Nanobody design against bacterial osmotically inducible protein C

Target, osmotically inducible protein C: MQPIRVTLQEGMHFLGELDGFGIHIDADESVGGKNKGPRPKGLSLISLAGCTAMDVISILRKMKVEPEEFYVDVAAVELTDQHPKVFKKILLKYYLKGTDVPRKKVEKAVELSQTRYCGVTAMLEHSAEIDYEIVIEEV

Starting nanobody, numbered sequentially along the chain, as is the target: QVQLQESGGGLVEAGGSLRLSCLGSGLNFRYATLGWFRQAPGKEREFVASITGLIDTTNYADSVKGRFTISRDNAKNTVYLQMSSLKPEDTAVYYCAGITSSFDYVWGQGTQVTVSS

Structure prediction before any mutation:
């Protein structure tokens, strides 16, 4: 297994190397960065949304459900107000659009991801409350 | 540079209503989570309400549910706290807060709310 490397480029800009992929990290311009990539904490939210999105679409396909559109929004609802500043509450919003998308199957897929399969949810739940909403829109 | 400025605090009788406003600059209001905290004398600052960016989901402390409403106007870069059925225990300095893109809080200066019994 190759280690992950995060290498300083310039200023606050770093390049992360993961499995042959490059991931840029930088600070926001308002605090002296050049915004060449997201903040590190934001990557934990991408990891959460990505992990559960992959679970949900995989489970839905096994249930013969194929939405026309699917995305997951993730937001920090609350941080601790003492250092270190960590996520205290996180909200996920699963969005699906399609013809006659079965709500009960979607709810089951999300429940299975959130309670059984998503390792990122399991890790983050040690420090954050994670809630979700499901939105289904007809074509 | 992010700045938050509260207004609308004051003295009100128990059972009354008050609306707090918070004007922000340097923060992307569409995407930021915005909220209100309060601190009574001798107590720790406590969460009151928040509204998430993009998703617009609201969250409230149990002590204020059903009495307080958070909202925002992105065109005016303003977040509001509508307070109703005020109680003496709501007396505190109220702080506007935002979660920046760096996942840190930025704070306003605070506005005093005093509820007379």
């Amino acid at each position: 297994m190759q280690p992950i490397r995060v290498t300083l480029q310039e200023g606050m800009h770093f390049l992360g190397e993961l499995d042959g992929f490059g991931i840029h990290i930088d600070a926001d311009e308002s605090v002296g960065g050049k915004n060449k990539g997201p903040r590190p904490k934001g990557l934990s939210l991408i990891s959460l949304a990505g992990c559960t999105a992959m679970d949900v679409i995989s489970i839905l396909r096994k249930m013969k459900v194929e939405p026309e559109e699917f995305y997951v929004d993730v937001a920090a609802v609350e941080l601790t107000d003492q250092h270190p500043k960590v996520f205290k509450k996180i909200l996920l919003k699963y969005y699906l659009k399609g013809t006659d998308v079965p709500r009960k199957k979607v709810e089951k897929a999300v429940e299975l991801s959130q309670t059984r399969y998503c390792g990122v949810t399991a890790m983050l739940e040690h420090s954050a409350e994670i809630d979700y909403e499901i939105v289904i829109e007809e074509v | 540079q992010v700045q938050l400025q509260e207004s609308g605090g004051g003295l009100v009788e128990a059972g009354g209503s008050l609306r707090l406003s918070c004007l922000g600059s340097g923060l992307n209001f569409r995407y930021a989570t915005l909220g209100w905290f309060r601190q009574a004398p001798g107590k720790e600052r406590e969460f009151v309400a928040s509204i998430t960016g993009l998703i617009d989901t609201t969250n409230y402390a149990d002590s204020v549910k059903g009495r307080f409403t958070i909202s925002r106007d992105n065109a005016k870069n303003t977040v509001y706290l509508q307070m109703s059925s005020l109680k003496p225990e709501d007396t505190a300095v109220y702080y506007c807060a935002g979660i920046t893109s760096s996942f840190d809080y930025v704070w306003g200066q605070g506005t005093q709310v005093t509820v007379s019994s």

All structures and outcomes described here were computed, and none was measured in an experiment.

Step 1 made three swaps in the starting nanobody, the first template: T33S, S50T and I99V. T33 in CDR1 had hydrogen-bonded to the backbone of target A76 and rested on V77, which S50 in CDR2 only grazed. I99 in CDR3 had lain against target E78 and L79. The variant underperformed in silico and was dropped. It could not be placed reliably on the target, so no single swap could be blamed.

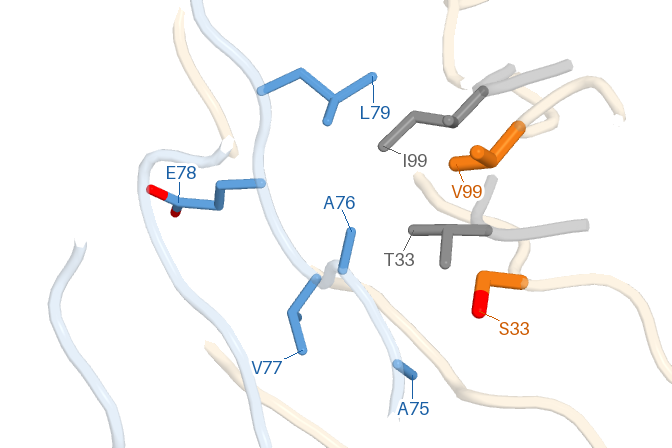
I99V and T33S near target A75 to L79, with old side chains in gray, new ones in orange and target residues in blue. Here and below, any dashes link polar atoms that lie close in one sampled model; the discussion ignores those that don't recur across predictions.

Step 2 tried S101Q in CDR3, where the serine had just brushed target D28 and R39. The swap was predicted to be neutral, and the template stayed. The longer glutamine hydrogen-bonded to R39, but perhaps gained little over bonding to water.

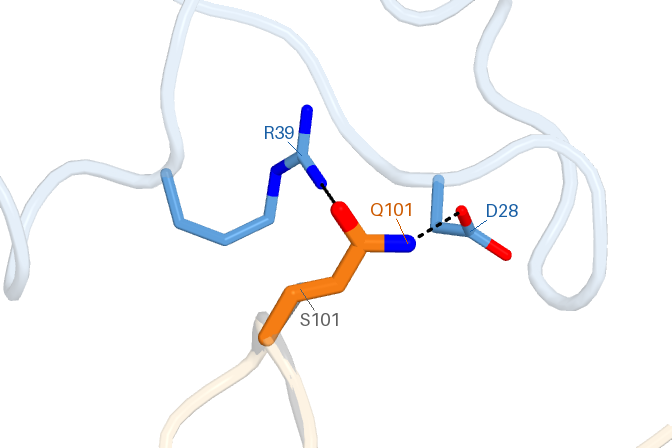
S101Q beside target D28 and R39.

Step 3 shortened a CDR2 side chain with I55V. The isoleucine had touched target D73, L91 and K93. This variant scored about level with the template and was not kept. Valine still reached D73 and K93, suggesting that the lost L91 contact was worth little.

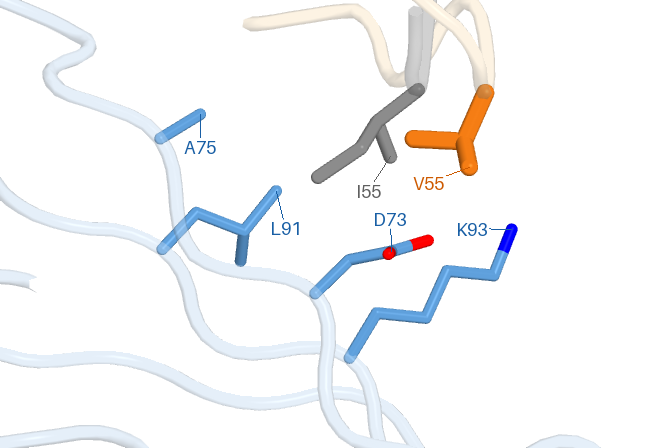
I55V with target D73, A75, L91 and K93.

Step 4 combined T57S, I99T and F103A. T57 in CDR2 had touched target L91 and hydrogen-bonded to E133, while I99 had met target E78 and L79. F103 in CDR3 had nestled among target R39, K41, G42, L45, A76 and F87, its backbone bonding to K41. Together the swaps were expected to hurt, and they were discarded. No dependable pose emerged. Removing the well-surrounded ring was a plausible cause, though it was not tested alone.

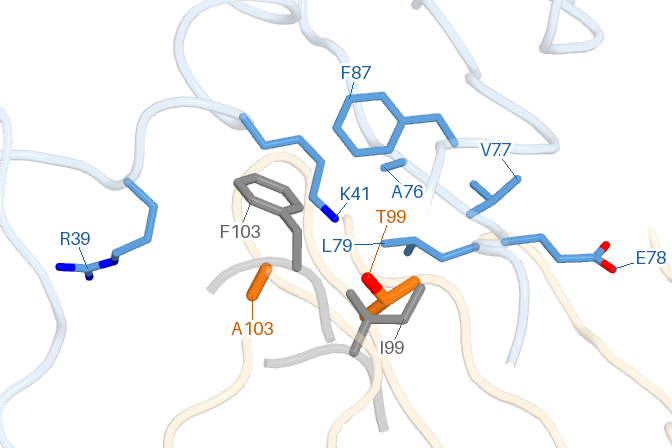
F103A and I99T among target R39, K41, A76 to L79 and F87.

Step 5 put an acid in place of the serine that skimmed target D28 and R39, with S101E. No real change was predicted, and the serine stayed. Glutamate formed a salt bridge with R39 but also approached the negative D28, so attraction and repulsion may have cancelled.

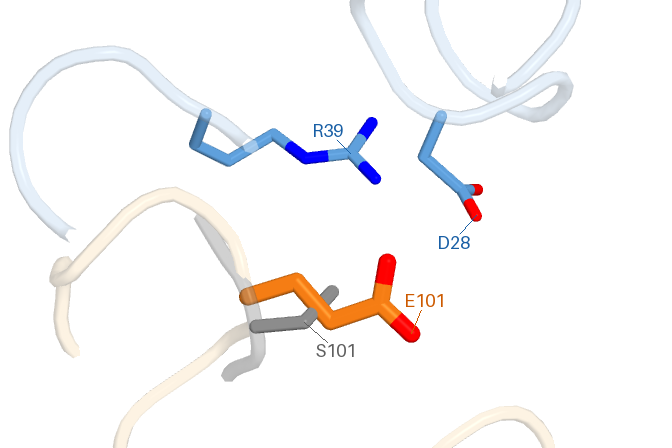
S101E next to target D28 and R39.

Step 6 paired S50D with S101D. Both serines had made only faint contact, the first with target V77 and the second with target D28 and R39. The pair came out neutral in silico and was left behind. D50 still hardly reached V77, and binder F47 lost contact with target E78. D101 bridged to R39 while sitting near D28, probably the same trade that glutamate had made.

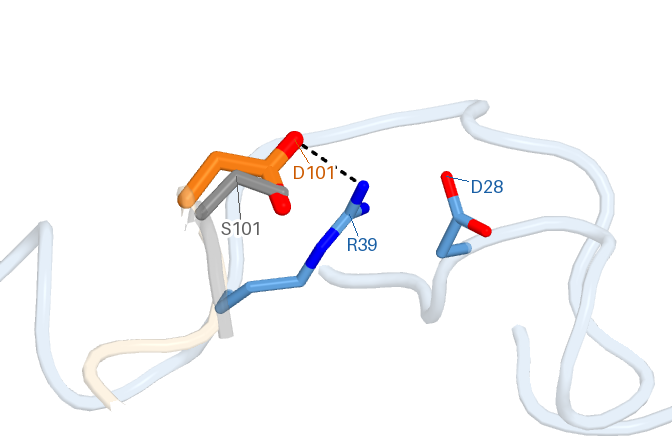
S101D with target D28 and R39.

Step 7 applied S102K to the next CDR3 serine, also at the fringe of target D28 and R39. It scored below the template and was set aside. The binding geometry was too uncertain to read, although repulsion between lysine and R39 would fit.

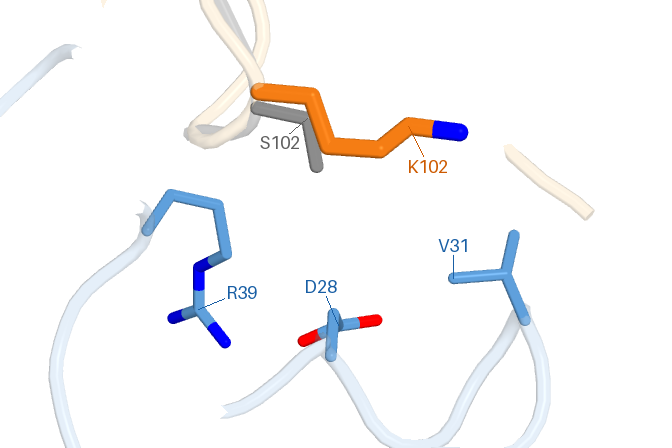
S102K near target D28, V31 and R39.

Step 8 changed three consecutive CDR3 residues with S101Q, S102D and F103Y. The serines had scarcely met target D28 and R39, while F103 had filled the site around target K41, G42, L45 and F87. This design outperformed the template in silico and replaced it. Q101 hydrogen-bonded to R39, D102 formed a salt bridge with it, and Y103 retained most ring contacts and the backbone bond to K41. Since S101Q alone had been neutral, the gain probably involved the acid, the tyrosine or both.

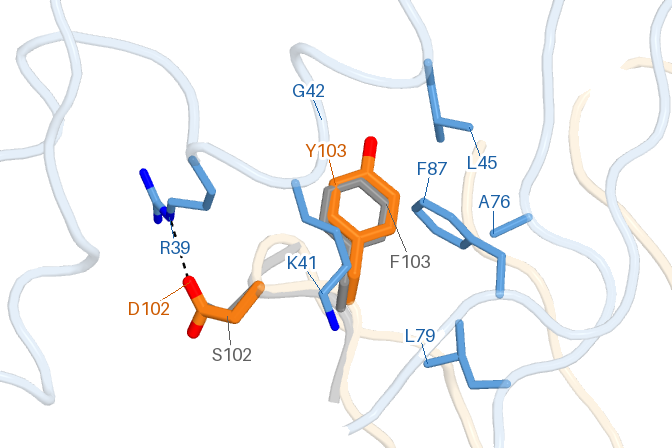
F103Y and S102D with target R39, K41, G42, L45, A76, L79 and F87.

Step 9 tested D104E in CDR3 of the new template. The aspartate had leaned on target K85 and formed a salt bridge with it. The swap was expected neither to help nor to hurt, and was not adopted. Glutamate lost K85 and only grazed target L79, while binder D102 settled against target R39. Either the bridge mattered little or that contact compensated.

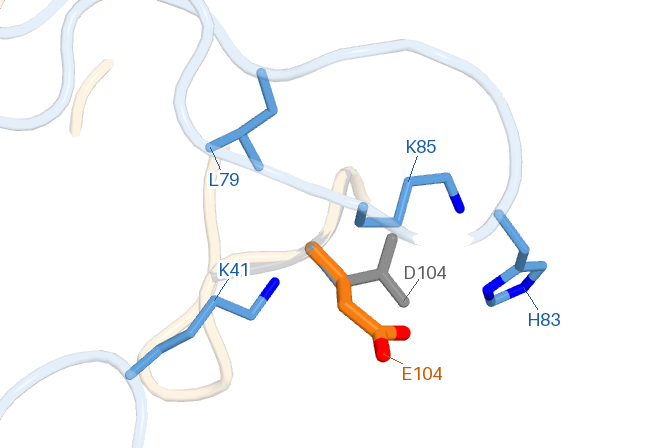
D104E near target K41, L79, H83 and K85.

Step 10 introduced Y105K in CDR3. The tyrosine had rested on target L79 and hydrogen-bonded to its backbone. Lysine was predicted to be deleterious, so the template held. No trustworthy pose was available, but a charged amine may have been a poor substitute for a neutral group against that backbone.

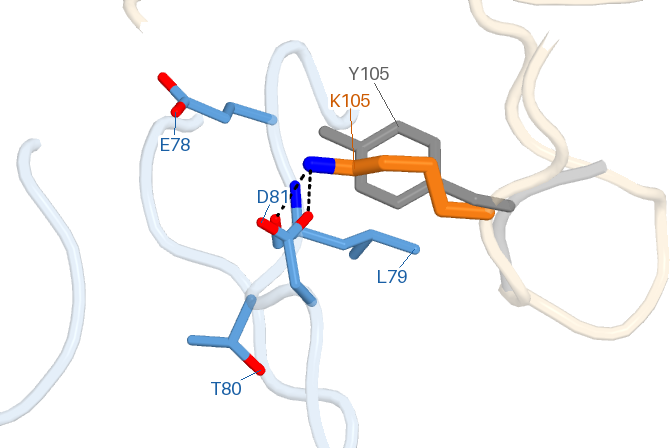
Y105K alongside target E78, L79, T80 and D81.

Step 11 brought together I55E, I99L and D102A. In this template I55 had touched target K93, I99 had contacted target A76, E78 and L79, and D102 had paired with target R39. The trio underperformed in silico and was dropped. Its placement was unresolved. Losing the salt bridge, reshaping position 99 or charging position 55 could each have contributed.

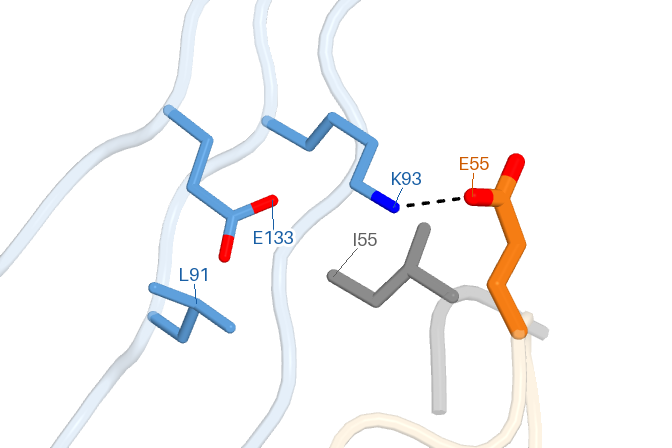
I55E with target L91, K93 and E133.

Step 12 made T33P, N59V and Y103I. T33 had bonded to the backbone of target A76 and, like N59 in CDR2, touched target V77. Y103 had occupied the site by target K41 and F87. The result scored below the template and was not retained. No reliable contacts could be read. As in step 4, loss of the ring at 103 was a suspect, though proline might also have distorted CDR1.

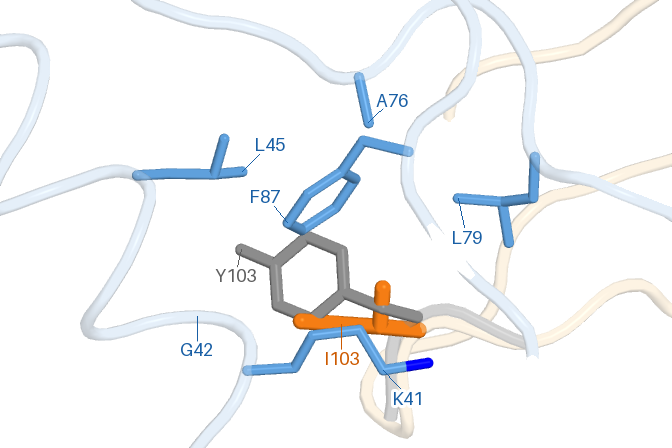
Y103I among target K41, G42, L45, A76, L79 and F87.

Step 13 took T33S alone, trimming the threonine that bonded to target A76 and leaned on V77. The prediction was neutral, and threonine remained. Serine kept the hydrogen bond but lost the packing. Elsewhere, binder L54 gained target D73 while contacts with target A75 and D81 fell away. This suggested that the setback in step 1 had involved S50T or I99V.

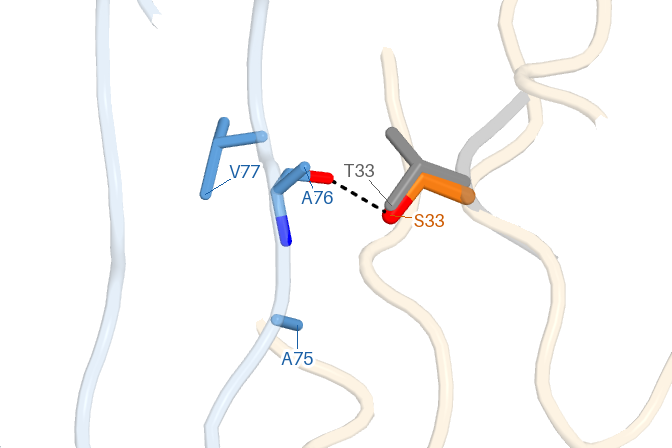
T33S beside target A75, A76 and V77.

Step 14 exchanged a hydroxyl for a methyl in CDR2 with T52V. The threonine had sat against target A75. Valine was predicted to be beneficial and entered the template. It lay on target V77, while binder W107 lost contact with target D81. A fully nonpolar side chain of the same size probably suited this hydrophobic stretch of strand better.

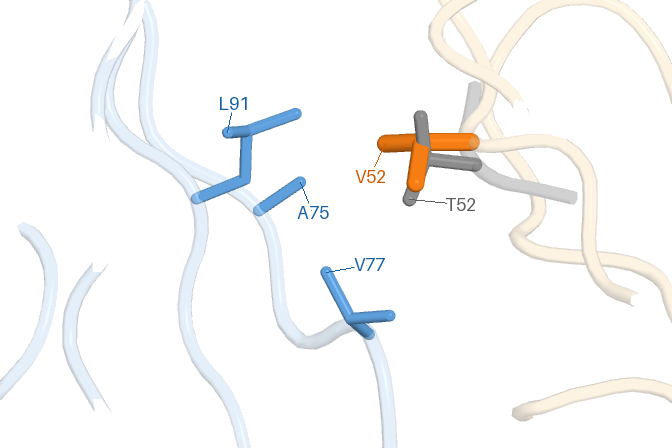
T52V with target A75, V77 and L91.

Step 15 tried Y105Q, replacing the ring that rested on target L79 and bonded to its backbone. The variant scored above the template and was carried forward. Glutamine preserved both interactions and added target E78, so a neutral amide seemed to fit where lysine had not. The pose also shifted. Framework F37 met E78, and framework R45 bridged to it while nearing the positive target K88. Binder T33 lost its bond to target A76, and I55 left target D73 and K93. The gain may have reflected this whole rearrangement.

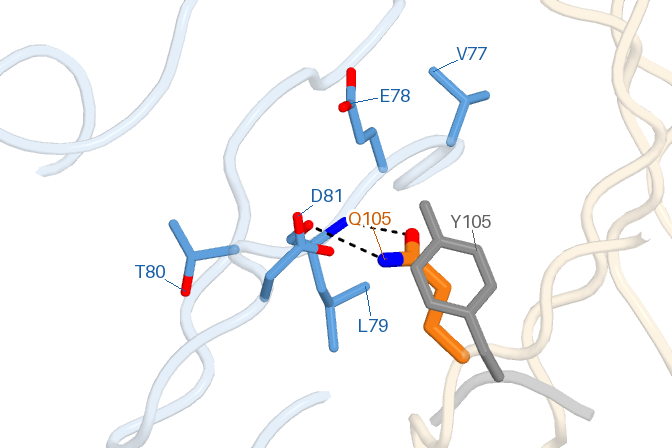
Y105Q along target V77 to D81.

Step 16 joined T33V with N59Y. By now T33 only skimmed target A76 and V77, and N59 lay against target L91. The pair was expected to help and became part of the template. V33 packed against V77 and Y59 covered target A75 and L91, while binder R45 withdrew from target E78 and K88. Fuller hydrophobic coverage was the likely reason, though the credit could not be divided.

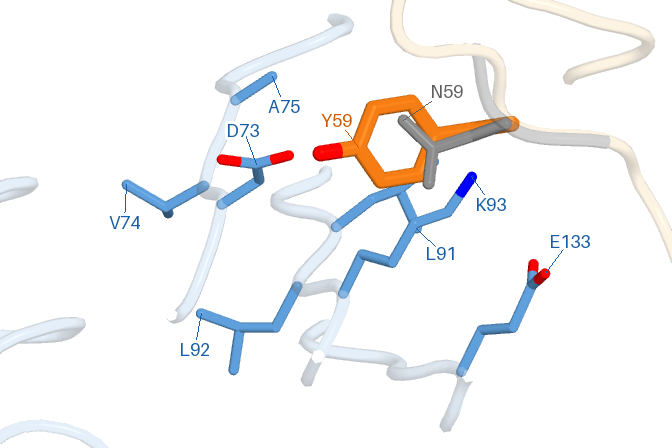
N59Y with target D73 to A75, L91 to K93 and E133.

Step 17 made Y59R, replacing the tyrosine that spanned target A75 and L91. Arginine underperformed in silico and was rejected. It kept L91, bonded to the backbone of target L92 and formed a salt bridge with target E133, but both it and binder V52 lost A75. The new polar bonds, which carry a cost in shedding water, apparently did not repay the lost packing.

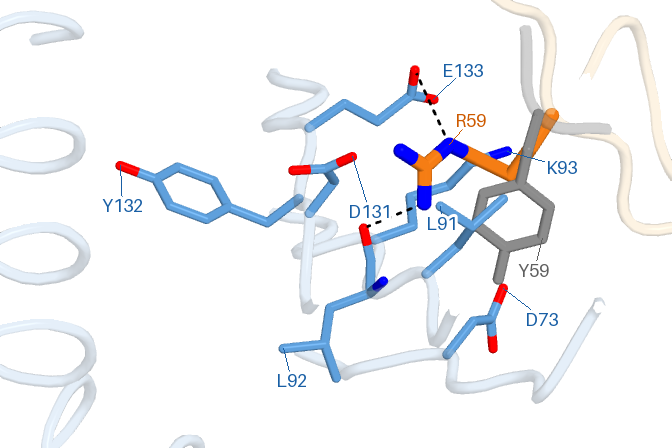
Y59R near target D73, L91 to K93 and D131 to E133.

The best design came from step 16 and carried T33V, T52V, N59Y, S101Q, S102D, F103Y and Y105Q. It scored far above the start, with a confidently predicted interface.

Final sequence: QVQLQESGGGLVEAGGSLRLSCLGSGLNFRYAVLGWFRQAPGKEREFVASIVGLIDTTYYADSVKGRFTISRDNAKNTVYLQMSSLKPEDTAVYYCAGITQDYDQVWGQGTQVTVSS

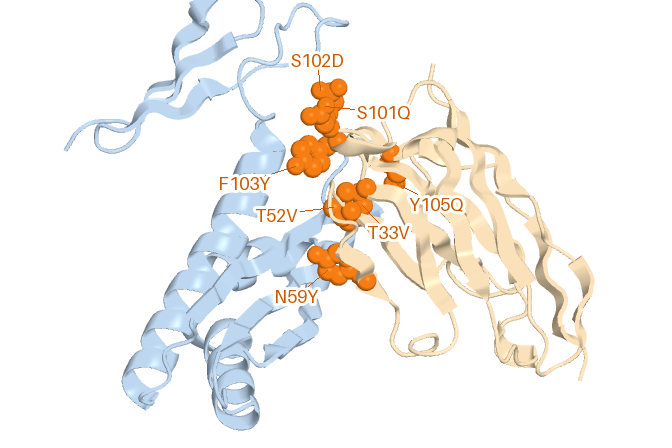
The whole final complex, with the target in pale blue, the binder in pale orange and side chains that differ from the start as orange spheres.

The predictions favored nonpolar cover over the target's strand residues A75, V77 and L91. Valine at binder position 52 was supported by a single swap, while V33 and Y59 helped as a pair, alongside the unchanged F47 and I99. In CDR3, the favored designs held an aromatic ring at 103 against target K41, G42, L45 and F87, and an acid at 102 facing target R39, though neither benefit was isolated. Position 105 did best with glutamine, a neutral partner for the backbone of target L79. Polar contacts completed the modelled interface, with binder R45 and W107 on target D81, and binder T57 and T58 by target D73 and K93.

The predictions argued against lysine at binder positions 102 and 105, arginine at 59, and combinations that removed the ring at 103 or altered I99. Added hydrogen bonds and salt bridges did not by themselves promise a gain, particularly when an acid sat near target D28 or when nonpolar packing was given up to make them.